# Side-chain replacements in a minibinder against a Paracoccus HPt domain-containing protein

The target was an HPt domain-containing protein from Paracoccus.

Target sequence: MIDWRRVAAVRHEVGEAEFRPIIEMFLDEIEGAIMGIAASDAAGGLAGDAASLRHALQFMKGCALNIGLTALCQTCDAWEAMLLQGRQASLRTQTLMESYAASKRALMRDIEARTAHQDTGAA

Starting minibinder sequence: SETEEDERPLVESTERFLQEPKRDFKKNPEALKRLLRHMARNFAEQGNKPAKLQARTVRSVLRQVRAEDGDDDEEDEEDDDD

Predicted complex (target, then binder):
């Protein structure tokens, strides 16, 4: 689900004070991308808007990659593969949202646990 | 060099996203530079075309940040061999 080595690398690179704001910034961008996809879906656009969806998936994967959201990266890859097969009508925005929500909960739970214990980072 | 294929939307989205950390870390440019190097490294390790485009975009922004900080030249960073 999460590449904890990459999460630790973010913390090391930006420092403790900047770590959580940076994570939240990436999460906010991912959420914005998901909301954009959901808005296109609500407008009936996923089936007819494959190029825009592909770009959104590539961008969102990039954000997820940098903060170690490996499961979301895999979901983006799976969605892109379905687009290449012309199967975008089978994609469900709710599945994307649920996948992201699970990853966000796991990431934030660990961040909050480490913050509560300061630098309990075994990582 | 730029291509009019599908590259521009991903490059533009990446550049737009990077305006947030540039703004939010205005008072901490060293942390911003380290974040940008972290991102460029992560993208380069993926090795696929979208990731390479994003790596190049991040390096371009890093170069811009260095210039705005008074660091006119990249230290030992390569800017996409081309």
């Amino acid at each position: 689900m999460i590449d904890w080595r990459r999460v630790a690398a973010v913390r090391h690179e930006v420092g403790e004070a900047e770590f959580r704001p940076i994570i939240e910034m990436f999460l906010d961008e991912i959420e914005g991308a998901i909301m954009g996809i959901a808005a296109s879906d609500a407008a009936g656009g996923l089936a007819g808007d494959a190029a825009s969806l592909r770009h959104a998936l590539q961008f969102m994967k990039g954000c997820a990659l940098n903060i170690g959201l490996t499961a979301l990266c895999q979901t983006c890859d799976a969605w892109e593969a379905m687009l290449l097969q012309g199967r975008q009508a089978s994609l469900r925005t709710q599945t994307l949202m649920e996948s992201y929500a699970a990853s966000k909960r796991a990431l934030m739970r660990d961040i909050e646990a480490r913050t509560a214990h300061q630098d309990t980072g075994a990582a | 060099s730029e291509t009019e294929e599908d590259e521009r939307p991903l490059v533009e989205s990446t550049e737009r996203f990077l305006q947030e950390p540039k703004r939010d870390f205005k008072k901490n440019p060293e942390a911003l530079k380290r974040l940008l190097r972290h991102m460029a490294r992560n993208f380069a390790e993926q090795g696929n075309k979208p990731a390479k485009l994003q790596a190049r975009t991040v390096r371009s922004v890093l170069r811009q940040v260095r210039a705005e900080d008074g660091d006119d030249d990249e230290e030992d960073e390569e800017d996409d061999d081309d």

All structures and outcomes described here were predicted by computation rather than measured, and real binding may differ.

## Step 1: D24H

Asp24, in the binder's first helix, lay against the target's Met25 and was replaced by histidine. The predicted verdict on D24H was improved binding.

His24 kept the Met25 contact, reached target Pro21 and formed a hydrogen bond with target Glu18, which lost its bond to binder Asn28. The ring probably suited this site because it covered nonpolar surface and removed a negative charge near the glutamate. D24H was carried forward.

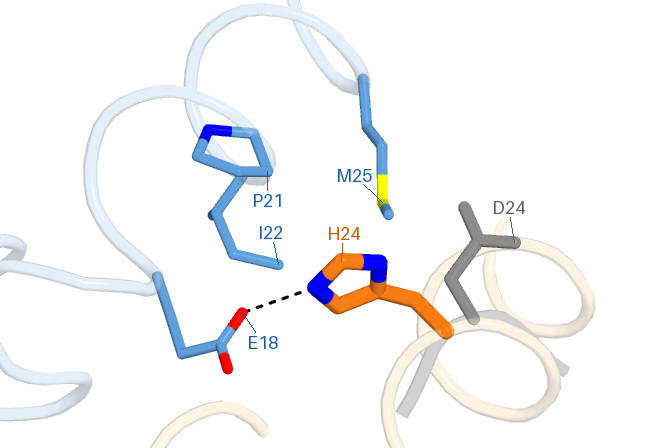
D24H with target Glu18, Pro21, Ile22 and Met25, showing the old side chain in gray, the new one in orange and target residues in blue. In every panel, a dashed line is a polar contact in that particular model; the description keeps to bonds found in a majority of the models.

## Step 2: D6L

Asp6, early in the binder's first helix, made a backbone hydrogen bond with target His55. Predicted affinity following D6L turned out about the same.

Leu6 instead touched target Ala51 and Arg54, while hydrogen bonds appeared from binder Ser13 to target His55 and from binder Asn42 to target Arg6. The gains and losses may have balanced. The replacement was not retained.

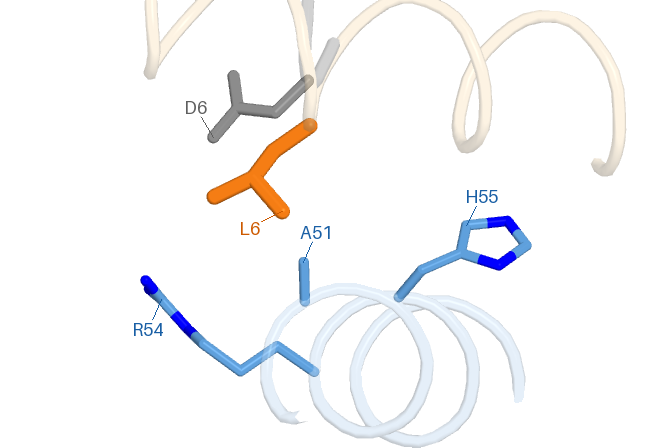
D6L beside target Ala51, Arg54 and His55.

## Step 3: L10R and F43V

Leu10, in the binder's first helix, rested on target Gln58 and Phe59, and Phe43, in its second, covered target Gly62 and Leu65. When L10R and F43V were introduced, the modelled complex was much weaker.

Arg10 formed a hydrogen bond with Gln58 but left Phe59, and Val43 only grazed target Gly62, Leu65 and Asn66. Both replacements probably reduced nonpolar burial, which new hydrogen bonds elsewhere did not offset. Their separate shares were unresolved, and both were dropped.

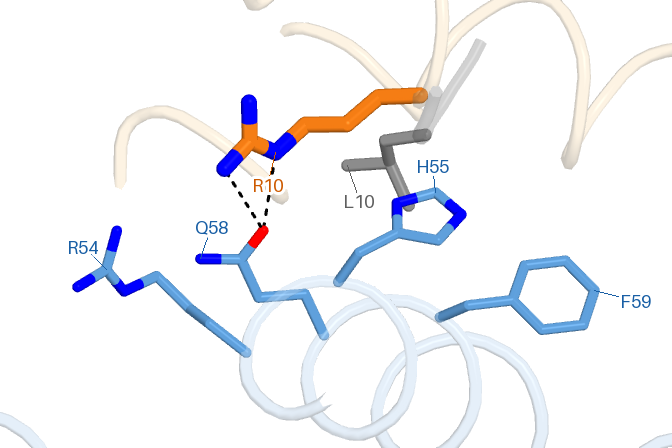
L10R with target Arg54, His55, Gln58 and Phe59.

## Step 4: F25R and L35I

Binder Phe25, in the first helix, touched target Glu18 and Ile22, while binder Leu35, in the second, touched target Val14 and Ile22. The computed verdict on F25R with L35I was greatly reduced binding.

The binder could not be placed reliably on the target, so no new contacts could be assigned. A charge beside Ile22, a β-branched side chain beside Val14, or both may have disrupted this hydrophobic patch. The best design so far still carried only D24H.

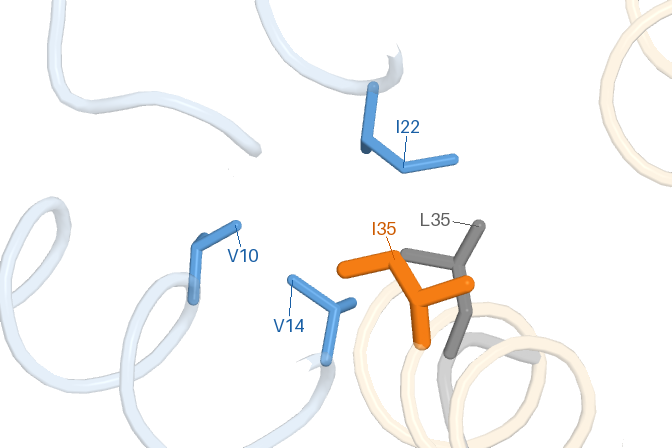
L35I with target Val10, Val14 and Ile22.

## Step 5: D6L and P9L

In the binder's first helix, Asp6 and Pro9 both met target His55, the former through a backbone hydrogen bond. Affinity following D6L and P9L was predicted to be higher.

Leu6 lay along target Arg54, His55 and Gln58. Leu9 contacted His55 and made a backbone hydrogen bond to it, and binder Ser13 also bonded to that histidine. Since D6L alone had changed little, the gain pointed to P9L, by itself or in concert with Leu6. Replacing proline restores a backbone amide hydrogen, which may have steadied the helix. Both replacements were carried forward.

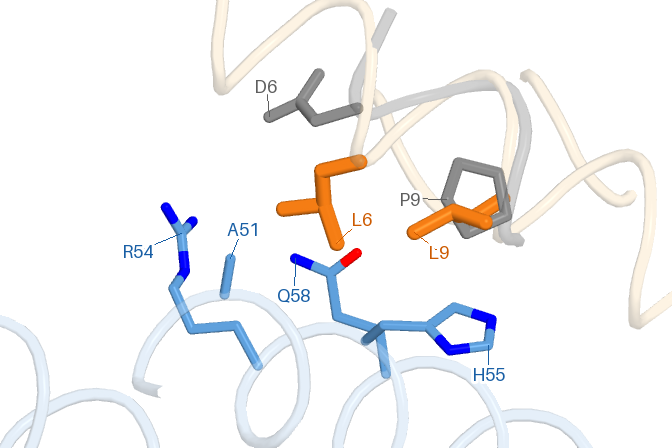
D6L and P9L with target Ala51, Arg54, His55 and Gln58.

## Step 6: R16M and F17V

In the best design so far, Arg16 of the first helix formed a salt bridge with target Glu29, and its neighbour Phe17 sat among target Met25, Phe26, Glu29 and Phe59. With R16M and F17V introduced, the predicted complex was far weaker.

Met16 made no lasting contact, and Val17 kept its neighbours apart from Met25. Valine may have filled this largely nonpolar site less well than a ring, although its effect was not separated from that of the lost salt bridge. Neither was kept.

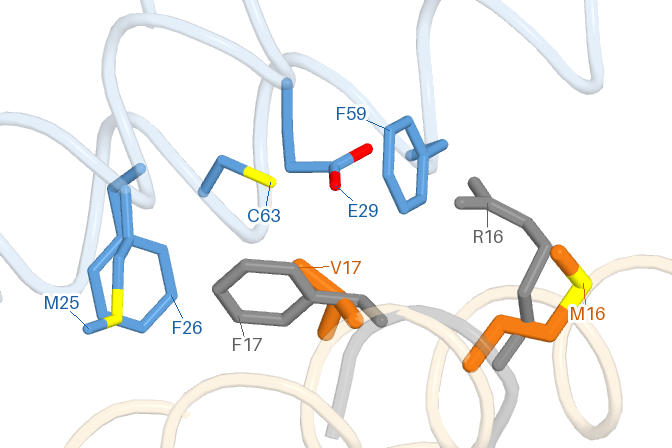
F17V and R16M with target Met25, Phe26, Glu29, Phe59 and Cys63.

## Step 7: L6F and M39I

Binder Leu6 touched target Arg54, His55 and Gln58, and Met39, in the binder's second helix, touched target Phe26 and Asn66. The modelled verdict on L6F with M39I was sharply reduced binding.

Both new side chains kept the same partners, so their own contacts did not explain the result. Nearby, binder His38, Asn42 and Phe43 lost contact with target Val10, Arg6 and Leu65, respectively. A branched isoleucine may have displaced the second helix, but the bulkier Phe6 could also have contributed. The pair was discarded.

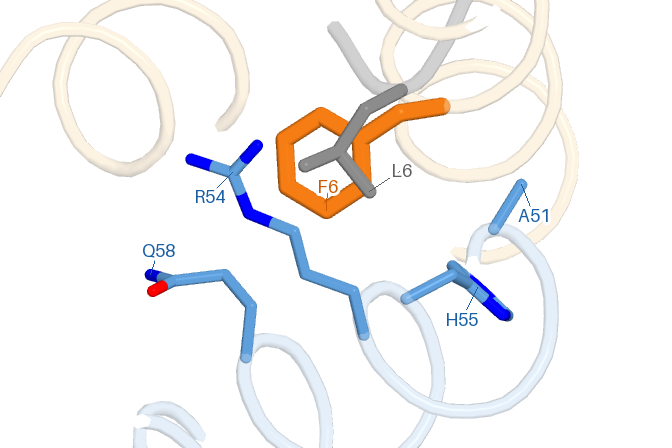
L6F beside target Ala51, Arg54, His55 and Gln58.

## Step 8: R16I and L35E

Binder Arg16 paired with target Glu29, and binder Leu35 rested against target Val14 and Ile22. Computed affinity following R16I and L35E turned out far lower.

No dependable bound arrangement emerged. Burying a carboxylate against valine and isoleucine would probably be costly, but the accompanying removal of Arg16 prevented a firm attribution. Both replacements were dropped.

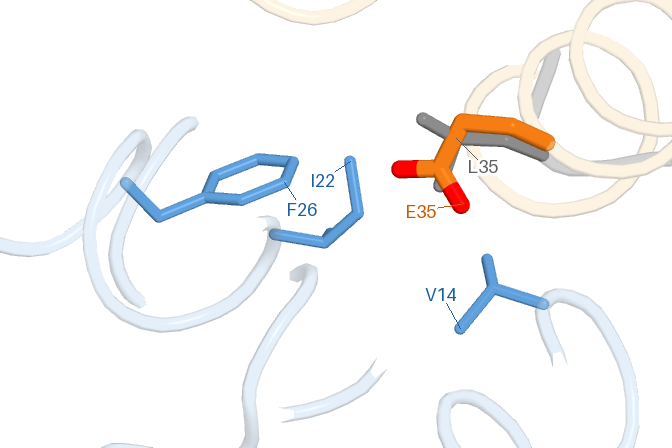
L35E, overlaid on the earlier design's pose, with target Val14, Ile22 and Phe26.

## Step 9: R16G and H38M

His38, in the binder's second helix, touched target Ala9, Val10 and Glu13 and formed a hydrogen bond with the backbone of target Asn66. Binder Arg16 still paired with target Glu29. When R16G and H38M were introduced, the modelled complex was about as tight as before.

Gly16 had no stable partner, and Met38 retained only Val10 and Glu13. The salt bridge and the histidine's hydrogen bond therefore seemed dispensable, unless opposing effects had cancelled. This also made F17V the likelier cause in step 6. Neither replacement was adopted.

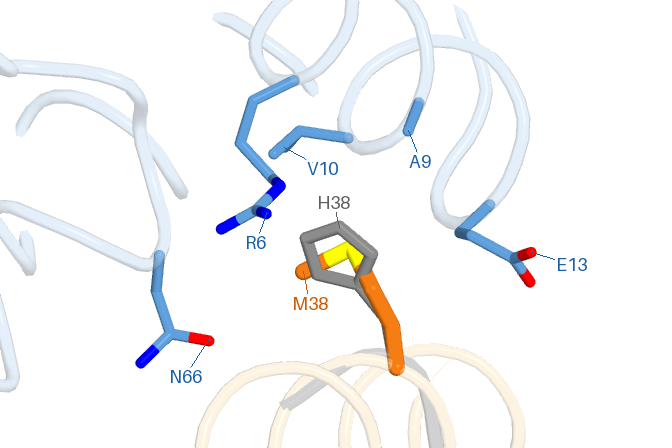
H38M with target Arg6, Ala9, Val10, Glu13 and Asn66.

## Step 10: P21L and H38L

Pro21, in the binder's first helix, touched target Met25, while binder His38 spanned target Ala9, Val10, Glu13 and Asn66. The predicted verdict on P21L with H38L was improved binding.

Leu21 stayed on Met25, and Leu38 covered Ala9, Val10 and Glu13 without the bond to Asn66. A few contacts elsewhere disappeared, so the contacts alone did not explain the gain. Leucine favors helices and may have buried nonpolar surface better at either site, but neither replacement was tested alone. Both were carried forward.

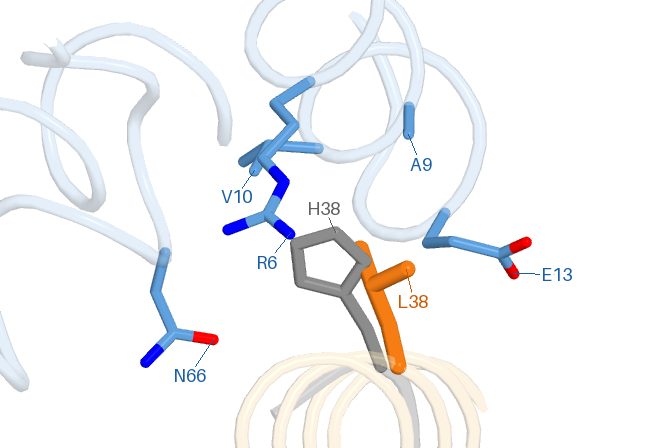
H38L with target Arg6, Ala9, Val10, Glu13 and Asn66.

## Step 11: L10F

Binder Leu10 lay against target Gln58 and Phe59. Predicted affinity following L10F turned out lower.

Phe10 kept Gln58 but lost Phe59, as arginine had in step 3. Hydrophobicity alone therefore seemed insufficient, and leucine's shape probably fitted against Phe59 where the larger, rigid ring could not. Leu10 was retained.

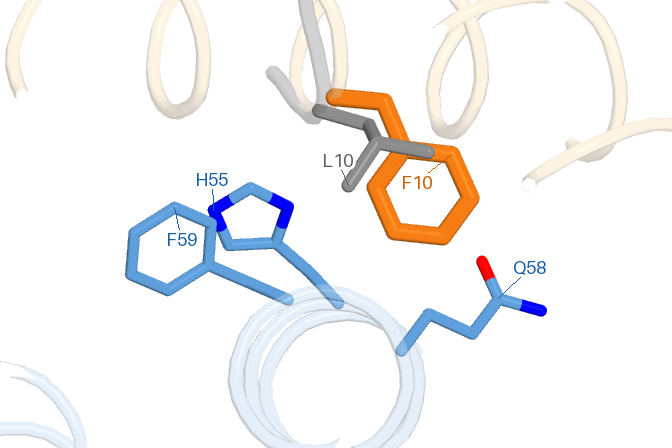
L10F with target His55, Gln58 and Phe59.

## Step 12: L6A

In the best design so far, Leu6 touched target Arg54 and His55. When L6A was introduced, the computed complex was essentially no different in strength.

Ala6 met target Ala51, as did binder Glu5. Binder Thr3 formed a hydrogen bond with Arg54, and binder Leu9 regained a backbone bond to His55. The start of the helix apparently adjusted enough to compensate for the smaller side chain. L6A was not kept.

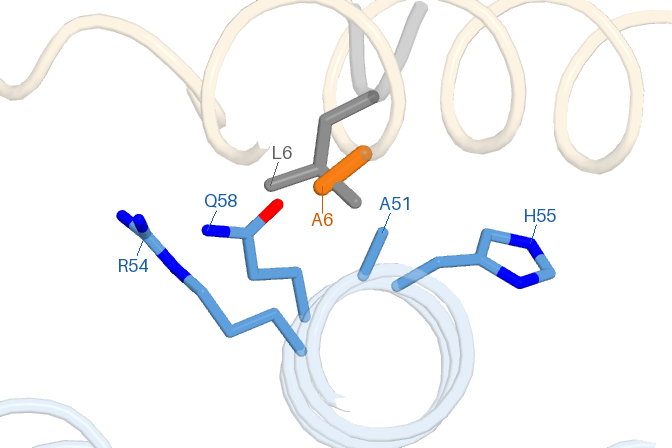
L6A beside target Ala51, Arg54, His55 and Gln58.

## Step 13: L6V and R34K

Binder Leu6 contacted target Arg54 and His55, while Arg34, in the binder's second helix, lay on target Glu13 and bonded to its backbone. The computed verdict on L6V with R34K was roughly unchanged binding.

Val6 kept both partners and added target Ala51, and Lys34 touched Glu13 without the hydrogen bond. Target Arg54 gained a salt bridge with binder Glu2 and a hydrogen bond with binder Thr3, possibly offsetting that loss. Neither replacement was retained.

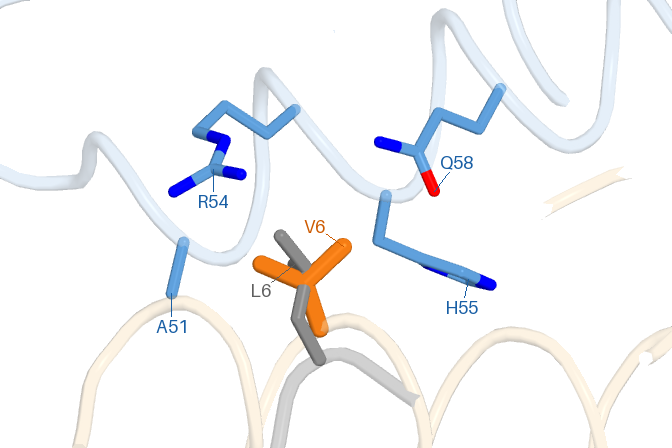
L6V beside target Ala51, Arg54, His55 and Gln58.

## Step 14: F17H

Binder Phe17 occupied the site formed by target Met25, Phe26, Glu29 and Phe59. Modelled affinity following F17H turned out much the same.

His17 lost Met25 but kept the others, and binder Leu21 reached Phe26. Valine had shown the same partners in step 6, so the missing Met25 contact was unlikely to explain that earlier decline. A flat ring of adequate size may have mattered more. Phe17 stayed.

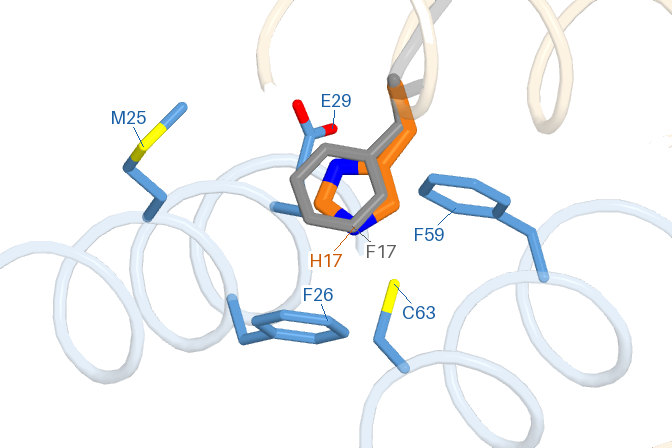
F17H with target Met25, Phe26, Glu29, Phe59 and Cys63.

## Step 15: A67E and D81E

Neither Ala67, in the binder's third helix, nor Asp81, in its terminal loop, had a persistent target contact. With A67E and D81E introduced, the predicted complex was about as tight as before.

The glutamates also stayed clear of the target, which probably explained the lack of effect. They were not carried forward.

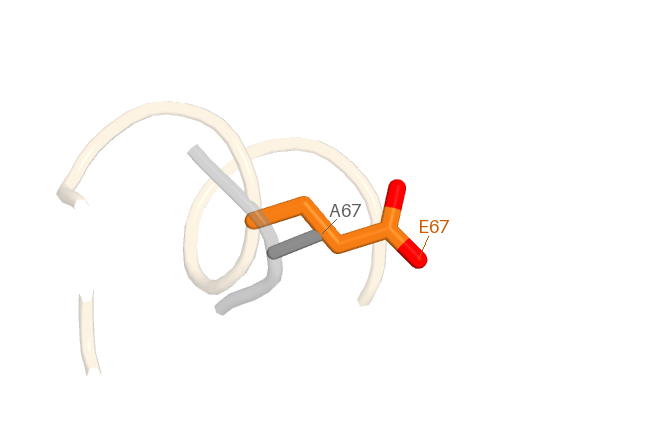
A67E, with no target residue near enough to be drawn.

## Step 16: L6A and F25L

Binder Leu6 touched target Arg54 and His55, and binder Phe25 now touched target Val14, Glu18 and Ile22. The modelled verdict on L6A with F25L was largely unchanged binding.

Ala6 met target Ala51 and His55, with the same neighbouring adjustments as in step 12. Leu25 lost Val14 but held Glu18 and Ile22. Because L6A alone had been neutral, binder position 25 appeared not to need an aromatic ring. The pair was not adopted.

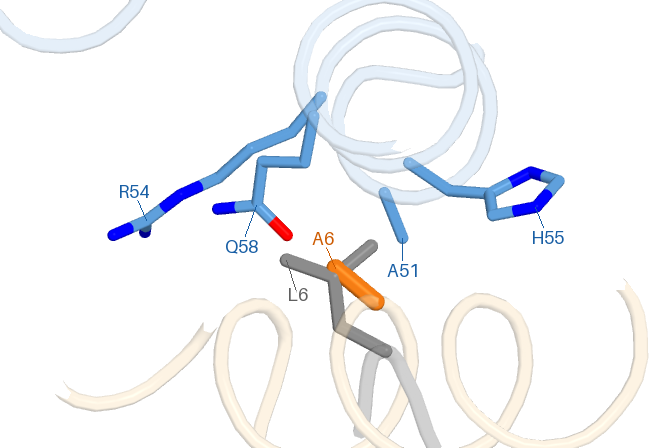
L6A with target Ala51, Arg54, His55 and Gln58.

## Step 17: L6I and F25M

Binder Leu6, on target Arg54 and His55, and binder Phe25, on target Val14, Glu18 and Ile22, were replaced again. Expected affinity following L6I and F25M was about the same.

Ile6 kept both partners and added target Ala51. The new methionine held Val14 and Ile22 but not Glu18. Phenylalanine, leucine and methionine had all reached Ile22, suggesting that nonpolar cover there was the shared requirement. Neither replacement was kept.

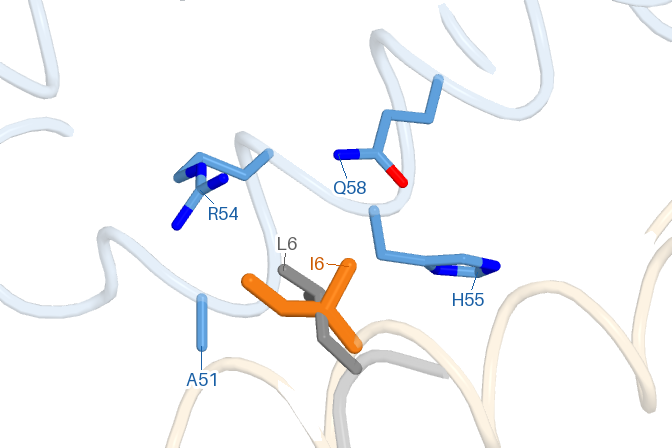
L6I with target Ala51, Arg54, His55 and Gln58.

## The design with D6L, P9L, P21L, D24H and H38L

The overall best design came from step 10. It was predicted to bind far better than the starting design, and its interface was modelled with confidence.

Final sequence: SETEELERLLVESTERFLQELKRHFKKNPEALKRLLRLMARNFAEQGNKPAKLQARTVRSVLRQVRAEDGDDDEEDEEDDDD

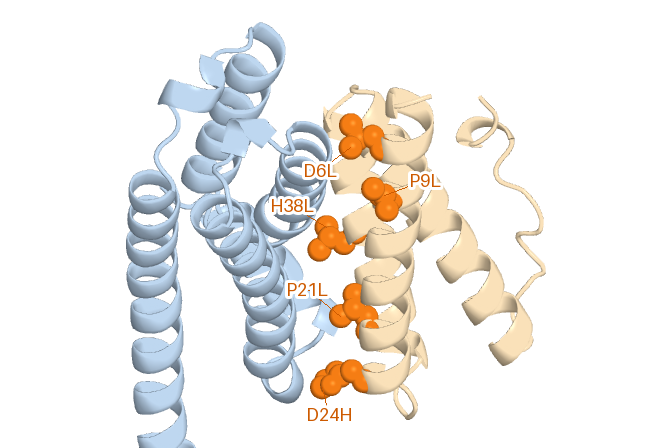
The whole final complex, with the target in pale blue, the binder in pale orange and side chains that differ from the start as orange spheres.

## What the predictions favored

The predictions favored a largely nonpolar face on the binder's first two helices. On the first, this meant leucine at 10 against target Phe59, a ring at 17 near target Phe26 and Phe59, and a sizeable hydrophobic residue at 25 over target Ile22. Histidine was preferred to aspartate at 24, beside target Glu18. Leucines in place of the prolines at 9 and 21 each belonged to a favorable pair of replacements.

On the second helix, the favored design placed Leu35 on target Val14, Leu38 on target Ala9 and Val10, Met39 on target Phe26, and Phe43 on target Gly62 and Leu65, although these positions were only varied in pairs. Polar links from binder Ser13, Asn42 and Glu45 to target His55, Asn66 and Arg6, respectively, were present but untested.

Binder position 6 accepted alanine, valine, isoleucine or leucine, and neither Arg16 nor Arg34 appeared essential. The predictions disfavored L10F on its own. The largest predicted losses came from pairs that put a charge on the nonpolar face (L10R, F25R, L35E) or a β-branched residue into it (F17V, L35I, M39I, F43V), making both kinds of replacement prudent to avoid at those sites.